# Design review: a minibinder against sigma 54 modulation protein

The target is the sigma 54 modulation protein / S30EA ribosomal protein from Alphaproteobacteria.

Target sequence: MQIQINTDHNIQGDDRVAEVCEQIVTDALAPISSRLTRVEVHIKDIRGPKGGEDIRATVEARPEGLRPYAAHHDATDIKVALRQAAKKLKQRLDAEFGKLASH

Starting binder sequence: SLEELYEAEIDRIFWQYYPKAKDLFFKAKTPEELREALEKVKAALEAKGYSPPEEDVAEFKEAVENGDDRDDIMNDILAVIYNAISAKVRQ

Modelled complex:
Amino acid sequence: MQIQINTDHNIQGDDRVAEVCEQIVTDALAPISSRLTRVEVHIKDIRGPKGGEDIRATVEARPEGLRPYAAHHDATDIKVALRQAAKKLKQRLDAEFGKLASH
Amino acid sequence: SLEELYEAEIDRIFWQYYPKAKDLFFKAKTPEELREALEKVKAALEAKGYSPPEEDVAEFKEAVENGDDRDDIMNDILAVIYNAISAKVRQ
């Protein structure tokens, strides 16, 4: 499972933030990671120039041999946004994998 | 294998379209704006010779009309992009 972390220019992103985000995604997707080829994470500041505290985490994954799926979550904290987005993505992928297994 | 080469090429191209499609999607706040975002994504794909599958386009439009969860609507536009690219690569 290849993981790519992308942060918005307005976020003080560095190697430390990327390592934390990678760990969160790895932990959340661990049960299905052998079925995923690529995961992409986008962390965006949606407050705009006038302020606000909202962070949007979007996670997109491609299951081997299948189309991609994504989920997002907005929160005031990067870790909260990403954990919730990754949780929702796993729930969607579990449902899609469950459909395939019922055949 | 040939299938692995197809999948790698599809992924390489898909990830070029995904950032712009995601931006258009999240800027769209109303059903009409979501339909416009789809038309922009379709136009970008068609300009490069990809043919968005009518079934995937219809599913997106139905999900918008039904007021489906925004993640489900986002996943329908990703299907439009991925399957358009897949169809051309596998020709």

All structures and binding effects here are model predictions, and experiments might show something different.

## 1. F26L and D71E

This candidate combines F26L in binder helix 1 with D71E in helix 4, and the modelled interaction gets much weaker. In the starting design, F26 rests against target R56 and H72, while D71 touches target A71, hydrogen-bonds to H72 and forms a salt bridge with K88. The mutant cannot be placed reliably on the target, and neither mutation can be blamed individually. The starting design remains the baseline.

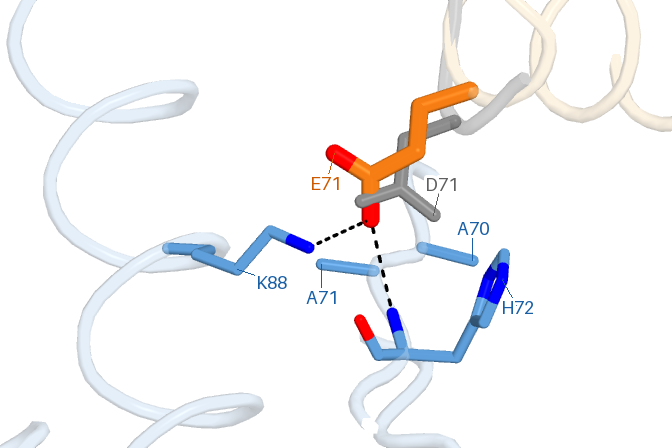
Binder D71E beside target A70, A71, H72 and K88, with the old side chain gray, the new one orange and target residues blue. The close-ups each come from a single predicted structure, whose polar contacts are dashed; the text counts only contacts that most of the models share.

## 2. F14L

F14L, in helix 1, strengthens the modelled interaction. The phenylalanine lies against target P68, whereas the leucine meets target R62. Nearby, binder D11 gains a hydrogen bond to target T37 and binder K22 a salt bridge to target E40. Binder Y18 leaves target E60, and binder F26 trades target R56 and H72 for H42. A smaller hydrophobic side chain may let this helix settle differently. F14L enters the baseline.

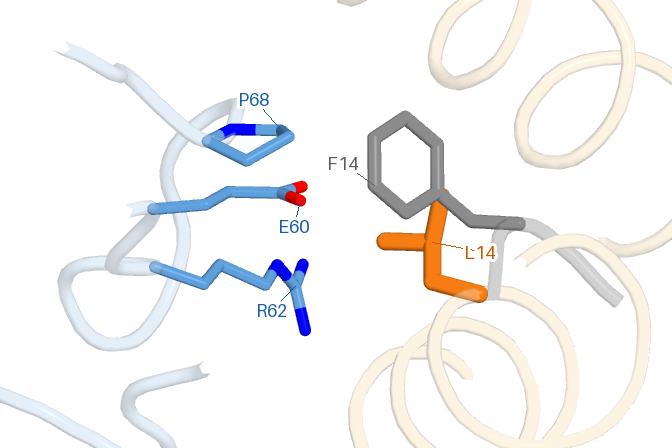
Binder F14L with target E60, R62 and P68.

## 3. I10H and D72W

With I10H in helix 1 and D72W in helix 4, the modelled interaction is far weaker. Binder I10 only grazes target R62, but D72 forms a salt bridge with target R92. Replacing that carboxylate with a bulky, neutral ring is a plausible cause, although the mutations are not separated and the candidate has no trustworthy bound structure. Both are dropped.

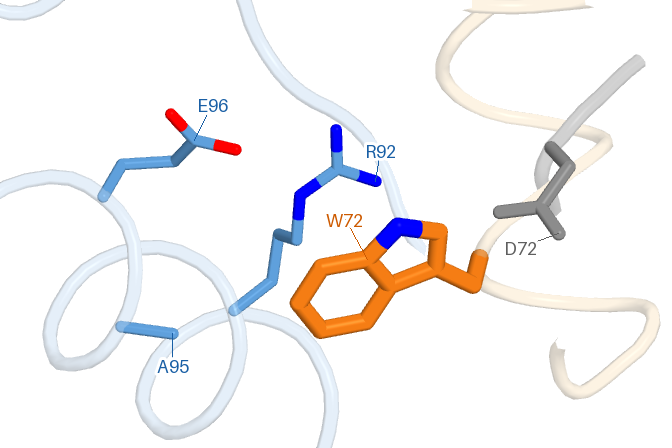
Binder D72W near target R92, A95 and E96.

## 4. R35F

The helix 2 mutation R35F weakens the modelled interaction. Neither side chain makes a lasting contact with the target, so direct contacts do not explain the result. Elsewhere, binder L14 leaves target R62, and binder A28 and K29 lose hydrogen bonds to target R56 and I46, respectively. The effect may be indirect, through the binder's fold or orientation. R35 stays.

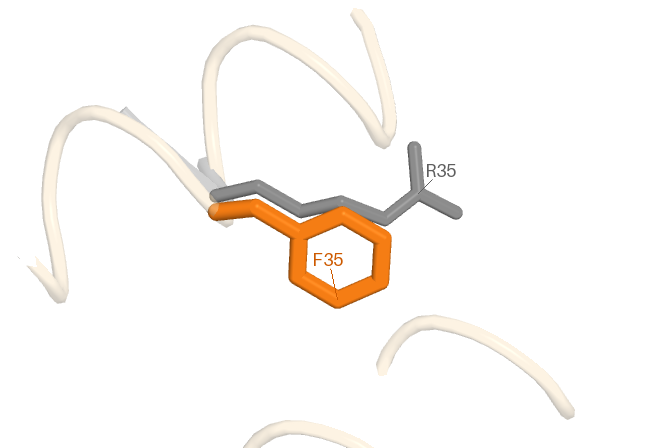
Binder R35F, with the old binder laid onto the new pose and no target residue close enough to draw.

## 5. E7D

E7D shortens an acidic side chain in helix 1, and the modelled interaction gets stronger. The salt bridge to target R62 survives. The aspartate gives up a backbone hydrogen bond to R62 and, where the glutamate simply touches target G65, hydrogen-bonds to that residue's backbone. Binder D11 also settles against R62. The shorter acid may fit this loop better in the current pose. E7D joins F14L in the baseline.

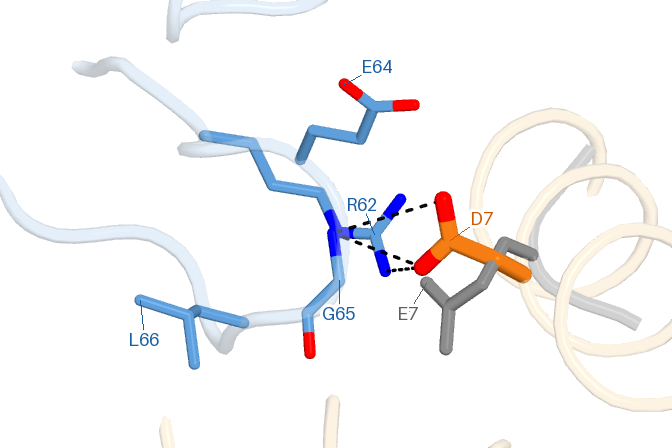
Binder E7D alongside target R62, E64, G65 and L66.

## 6. K22L

Introducing K22L in helix 1 makes the modelled interaction much weaker. The lysine forms a salt bridge with target E60; the leucine touches target H42 and E60 but cannot pair with the charge. Binder F26 also loses target H42, and binder R70 moves off target R56. The salt bridge may matter in this particular background, though the wider rearrangement could also contribute. The baseline is unchanged.

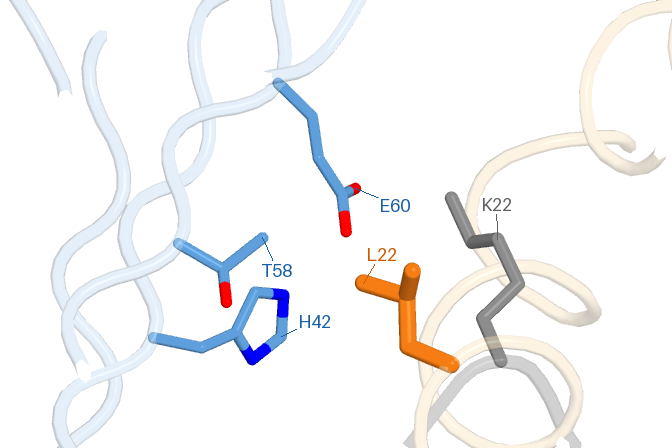
Binder K22L with target H42, T58 and E60.

## 7. L14F and W15R

Together, L14F and W15R in helix 1 give a stronger modelled interaction. Position 14 touches target P68 both before and after. W15 lies across target R38, E40 and E60, whereas R15 here contacts only R38, despite their shared positive charge.

Around them, binder D11 gains a salt bridge to target R38, and binder Y18 and K22 reach target E40 and H42, respectively. Hydrogen bonds to target G65 and T37 disappear, as does the salt bridge from binder K22 to target E60. The new contacts may outweigh these losses, but neither mutation can take sole credit. Both are carried forward.

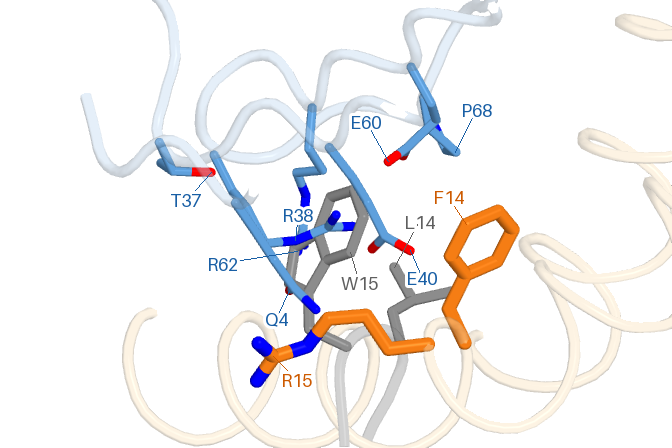
Binder W15R and L14F among target Q4, R38, E40, E60, R62 and P68.

## 8. D7E, K22L and I77L

This candidate carries D7E and K22L in helix 1 and I77L in helix 4, and the modelled interaction strengthens. E7 keeps the salt bridge to target R62 and reaches target G65, hydrogen-bonding to its backbone. L22 touches target H42 and T58 just as the lysine does. Unlike in candidate 6, that lysine has no salt bridge to lose, which may be why leucine is now tolerated.

Position 77 has no consistent target contact in either form, but binder R70, N75 and L78 gain contacts with target H72, R92 and Y69, respectively. The individual contributions cannot be separated, and all three mutations enter the baseline.

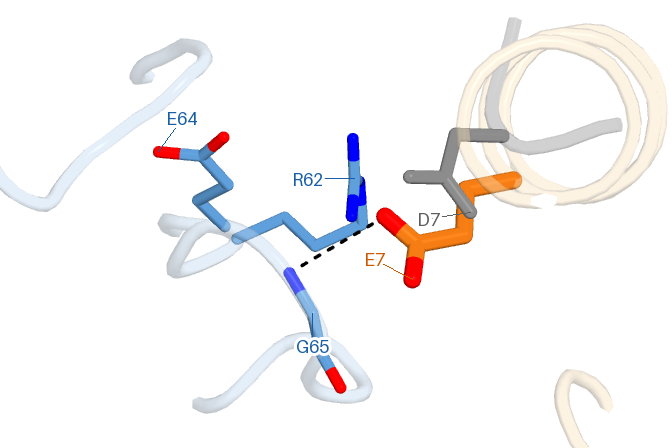
Binder D7E next to target R62, E64 and G65.

## 9. N75E and L78V

Pairing N75E with L78V in helix 4 leaves the modelled interaction far weaker. E75 keeps the asparagine's contact with target Y69 and its hydrogen bond to the target A70 backbone. It exchanges a backbone hydrogen bond to target R67 for a salt bridge and loses target R92. Position 78 shifts from target Y69 to P68. Poorer packing may outweigh the new charge pair, with either mutation responsible. Neither is kept.

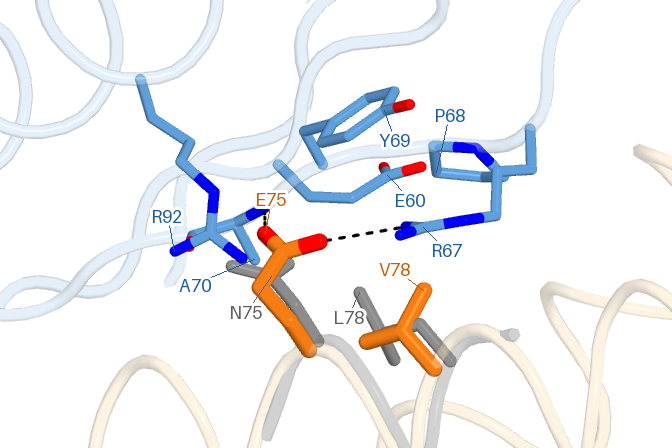
Binder N75E and L78V facing target R67, P68, Y69, A70 and R92.

## 10. F14Y

F14Y leaves the modelled interaction about the same. The ring still meets target P68, and the tyrosine adds a hydrogen bond to target E60. Binder Y18 gains hydrogen bonds to target E40 and H42, but binder E7 loses its bond to target G65, and binder L22 leaves target H42 and T58. Gains and losses appear to cancel, and the baseline keeps F14.

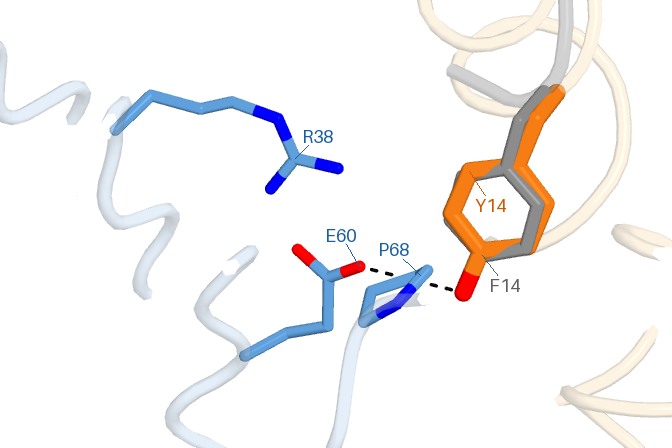
Binder F14Y with target R38, E60 and P68.

## 11. D71F

D71F, in helix 4, weakens the modelled interaction sharply. The aspartate hydrogen-bonds to both the backbone and side chain of target H72 and pairs with target K88. Phenylalanine touches target A71 and R92 but can supply none of those polar interactions, which probably explains much of the loss. Binder D11, Y18 and P19 also lose contacts along helix 1. D71 is retained.

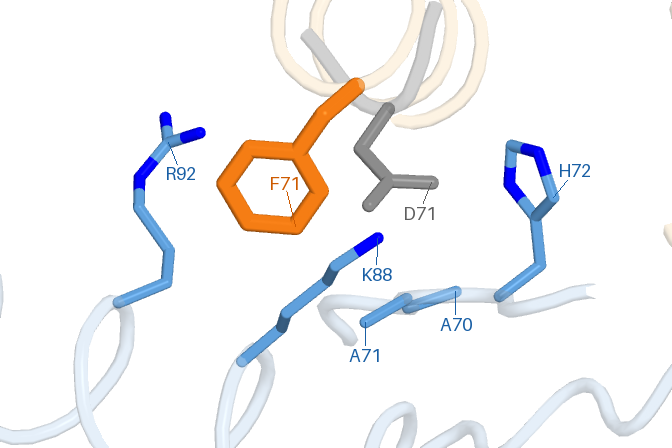
Binder D71F beside target A70, A71, H72, K88 and R92.

## 12. Y18L

With Y18L in helix 1, the modelled interaction is essentially unchanged. The tyrosine spans target E40 and E60, while the leucine reaches only E60. Binder P19 and L78 also lose target H42 and Y69, respectively. The aromatic ring and hydroxyl seem dispensable when another sizeable neutral side chain takes their place. The baseline keeps Y18.

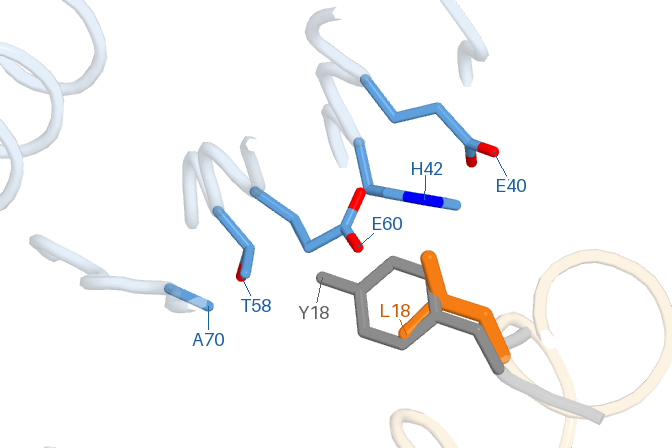
Binder Y18L near target E40, H42, T58, E60 and A70.

## 13. M74V

The helix 4 mutation M74V makes no clear difference to the modelled interaction. Methionine reaches target T58, A70 and A71, while the shorter valine holds no persistent contact, and binder R70 leaves target H72. This suggests that the methionine contributes little despite sitting in the interface. M74V is not adopted.

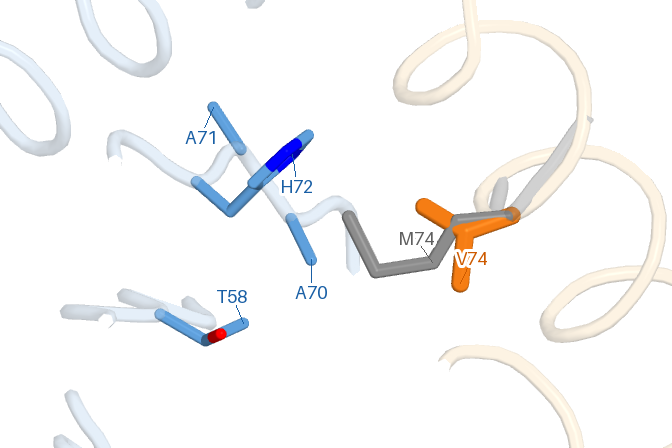
Binder M74V with target T58, A70, A71 and H72.

## 14. Y18E and N75D

Y18E in helix 1 and N75D in helix 4 produce a much weaker modelled interaction. E18 hydrogen-bonds to target H42 but puts a negative charge beside target E40 and E60, where the tyrosine is neutral. D75 keeps its contacts with target Y69 and A70 and forms salt bridges with target R67 and R92, losing the backbone hydrogen bond to R67.

Repulsion at position 18 is a reasonable suspect. However, candidate 9 also fares poorly with an acid at 75, so N75D may share the blame. Both mutations are discarded.

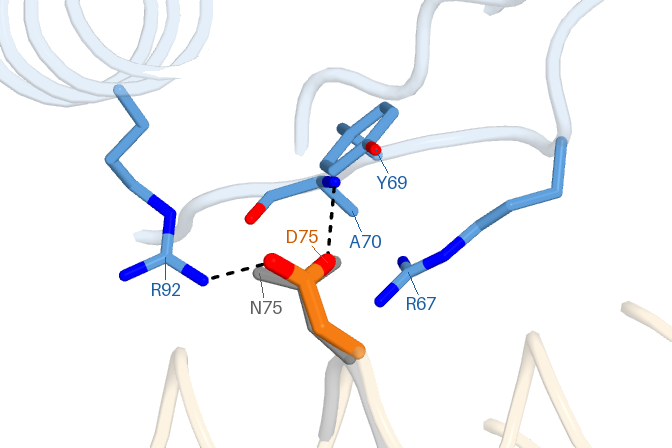
Binder N75D among target R67, Y69, A70 and R92.

## 15. M74L

After M74L, the modelled interaction holds level. The leucine retains target A70 but gives up the methionine's contacts with target T58 and A71. As with valine, a shorter hydrophobic side chain appears sufficient here. M74 stays in the baseline.

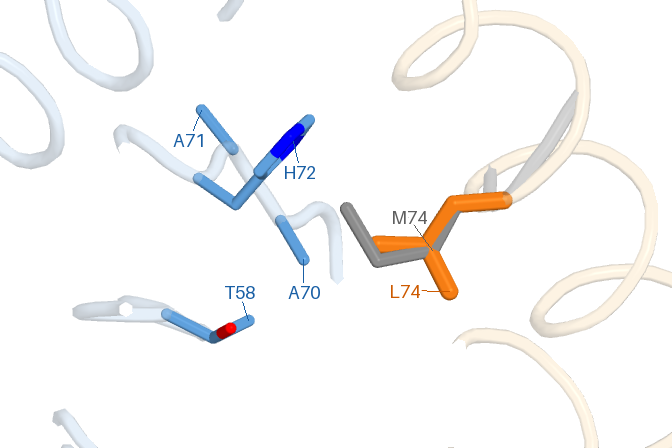
Binder M74L alongside target T58, A70, A71 and H72.

## 16. R15L, L22E and D23S

Combining R15L, L22E and D23S in helix 1 has little net effect on the modelled interaction. In the current baseline, R15 sits against target R38, hydrogen-bonds to target Q4 and forms a salt bridge with target E40. L15 touches R38 and E40 without the polar bonds or the like-charge repulsion.

E22 keeps the leucine's contacts with target H42 and T58 and adds hydrogen bonds to both, while S23 loses the aspartate's salt bridge to target K44. These effects may offset one another, or each may be small. None of the mutations is carried forward.

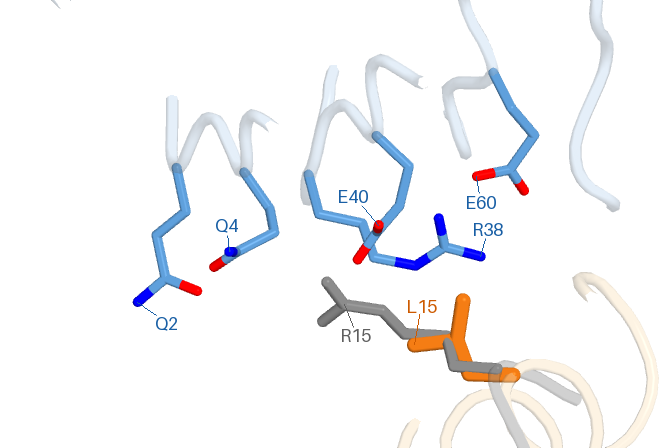
Binder R15L with target Q2, Q4, R38, E40 and E60.

## 17. R15K

R15K preserves the positive charge, and the modelled interaction stays about as strong. The lysine remains against target R38 but lacks the arginine's hydrogen bond to target Q4 and salt bridge to target E40. Binder E7 also loses its bond to target G65, and binder Y82 leaves target R62. The arginine's polar contacts therefore seem inessential. The baseline retains R15.

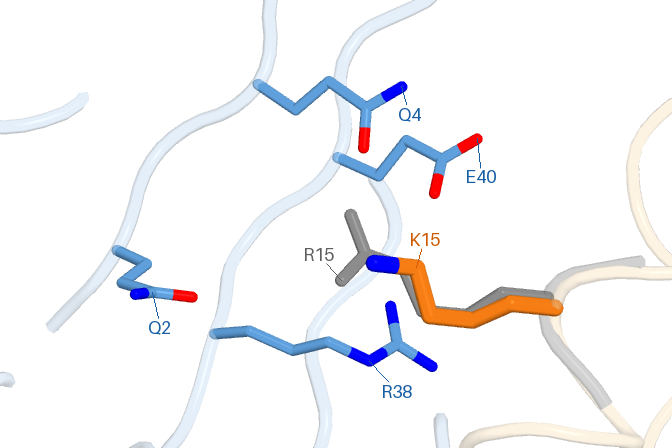
Binder R15K near target Q2, Q4, R38 and E40.

## 18. F14T

With F14T, the modelled interaction becomes far weaker. The phenylalanine's contact with target P68 disappears, and threonine finds no stable replacement. Binder Y18 shifts from target E40 to P68, while binder L22 and M74 both lose target T58. Since leucine and tyrosine are tolerated here, threonine is probably too small to fill the site, and its β-branching may also disfavor the helix. F14 stays.

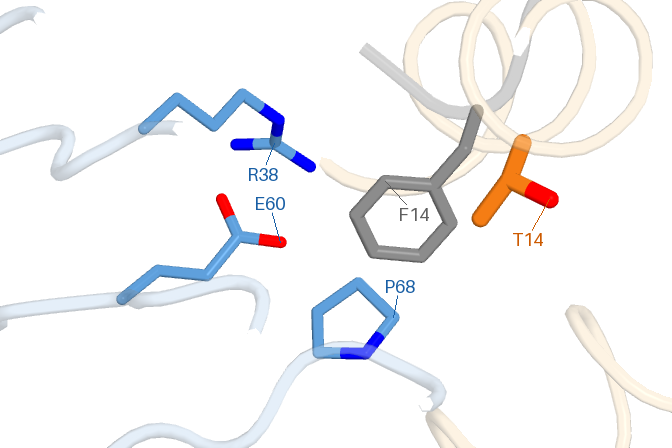
Binder F14T beside target R38, E60 and P68.

## Final design and target preferences

Candidate 8 is the best overall. Its interface is confidently predicted, and its modelled interaction is much stronger than the starting design's. Positions 7 and 14 end where they begin, leaving W15R, K22L and I77L as the net mutations.

Final binder sequence: SLEELYEAEIDRIFRQYYPKALDLFFKAKTPEELREALEKVKAALEAKGYSPPEEDVAEFKEAVENGDDRDDIMNDLLAVIYNAISAKVRQ

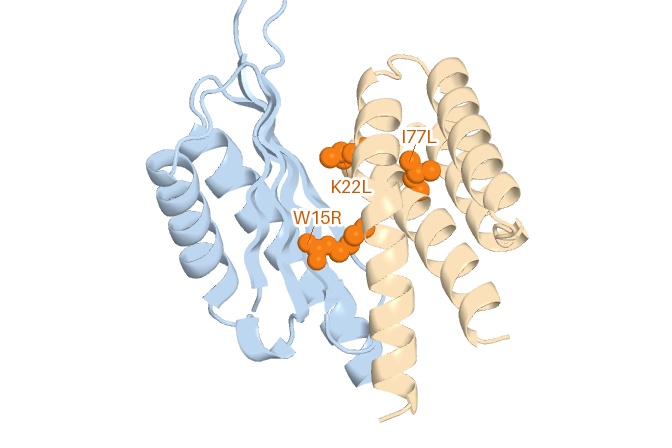
The whole final complex, with the target pale blue, the binder pale orange and side chains that differ from the start as orange spheres.

The predictions favor a binder that lays helices 1 and 4 across the target's strands and its E64–P68 loop. On helix 4, the clearest preference is for aspartate at 71, bonded to target H72 and K88. Aspartate at 72, facing target R92, and asparagine at 75, bonded to the target A70 backbone, also look worth keeping, as do binder L78 and, on helix 1, F26. The evidence for these four comes only from combined mutations.

On helix 1, the predictions favor a large, mostly hydrophobic side chain at 14, near target P68, and a sizeable neutral one at 18, beside target E40 and E60. Acids at binder 7 and 11 complement target R62, with 11 also reaching target R38. Position 22 depends on its surroundings: leucine is costly where it replaces a salt-bridging lysine, yet it is part of the best design. There appears to be room for arginine, lysine or possibly leucine at 15, and for methionine, leucine or valine at 74.

The predictions argue against threonine at 14, phenylalanine at 71 and, although it has no steady target contact, phenylalanine at 35. With less certainty, they also disfavor acids at 18 or 75. An added hydrogen bond or salt bridge does not reliably strengthen the modelled interaction, so each is best judged alongside the contacts it displaces.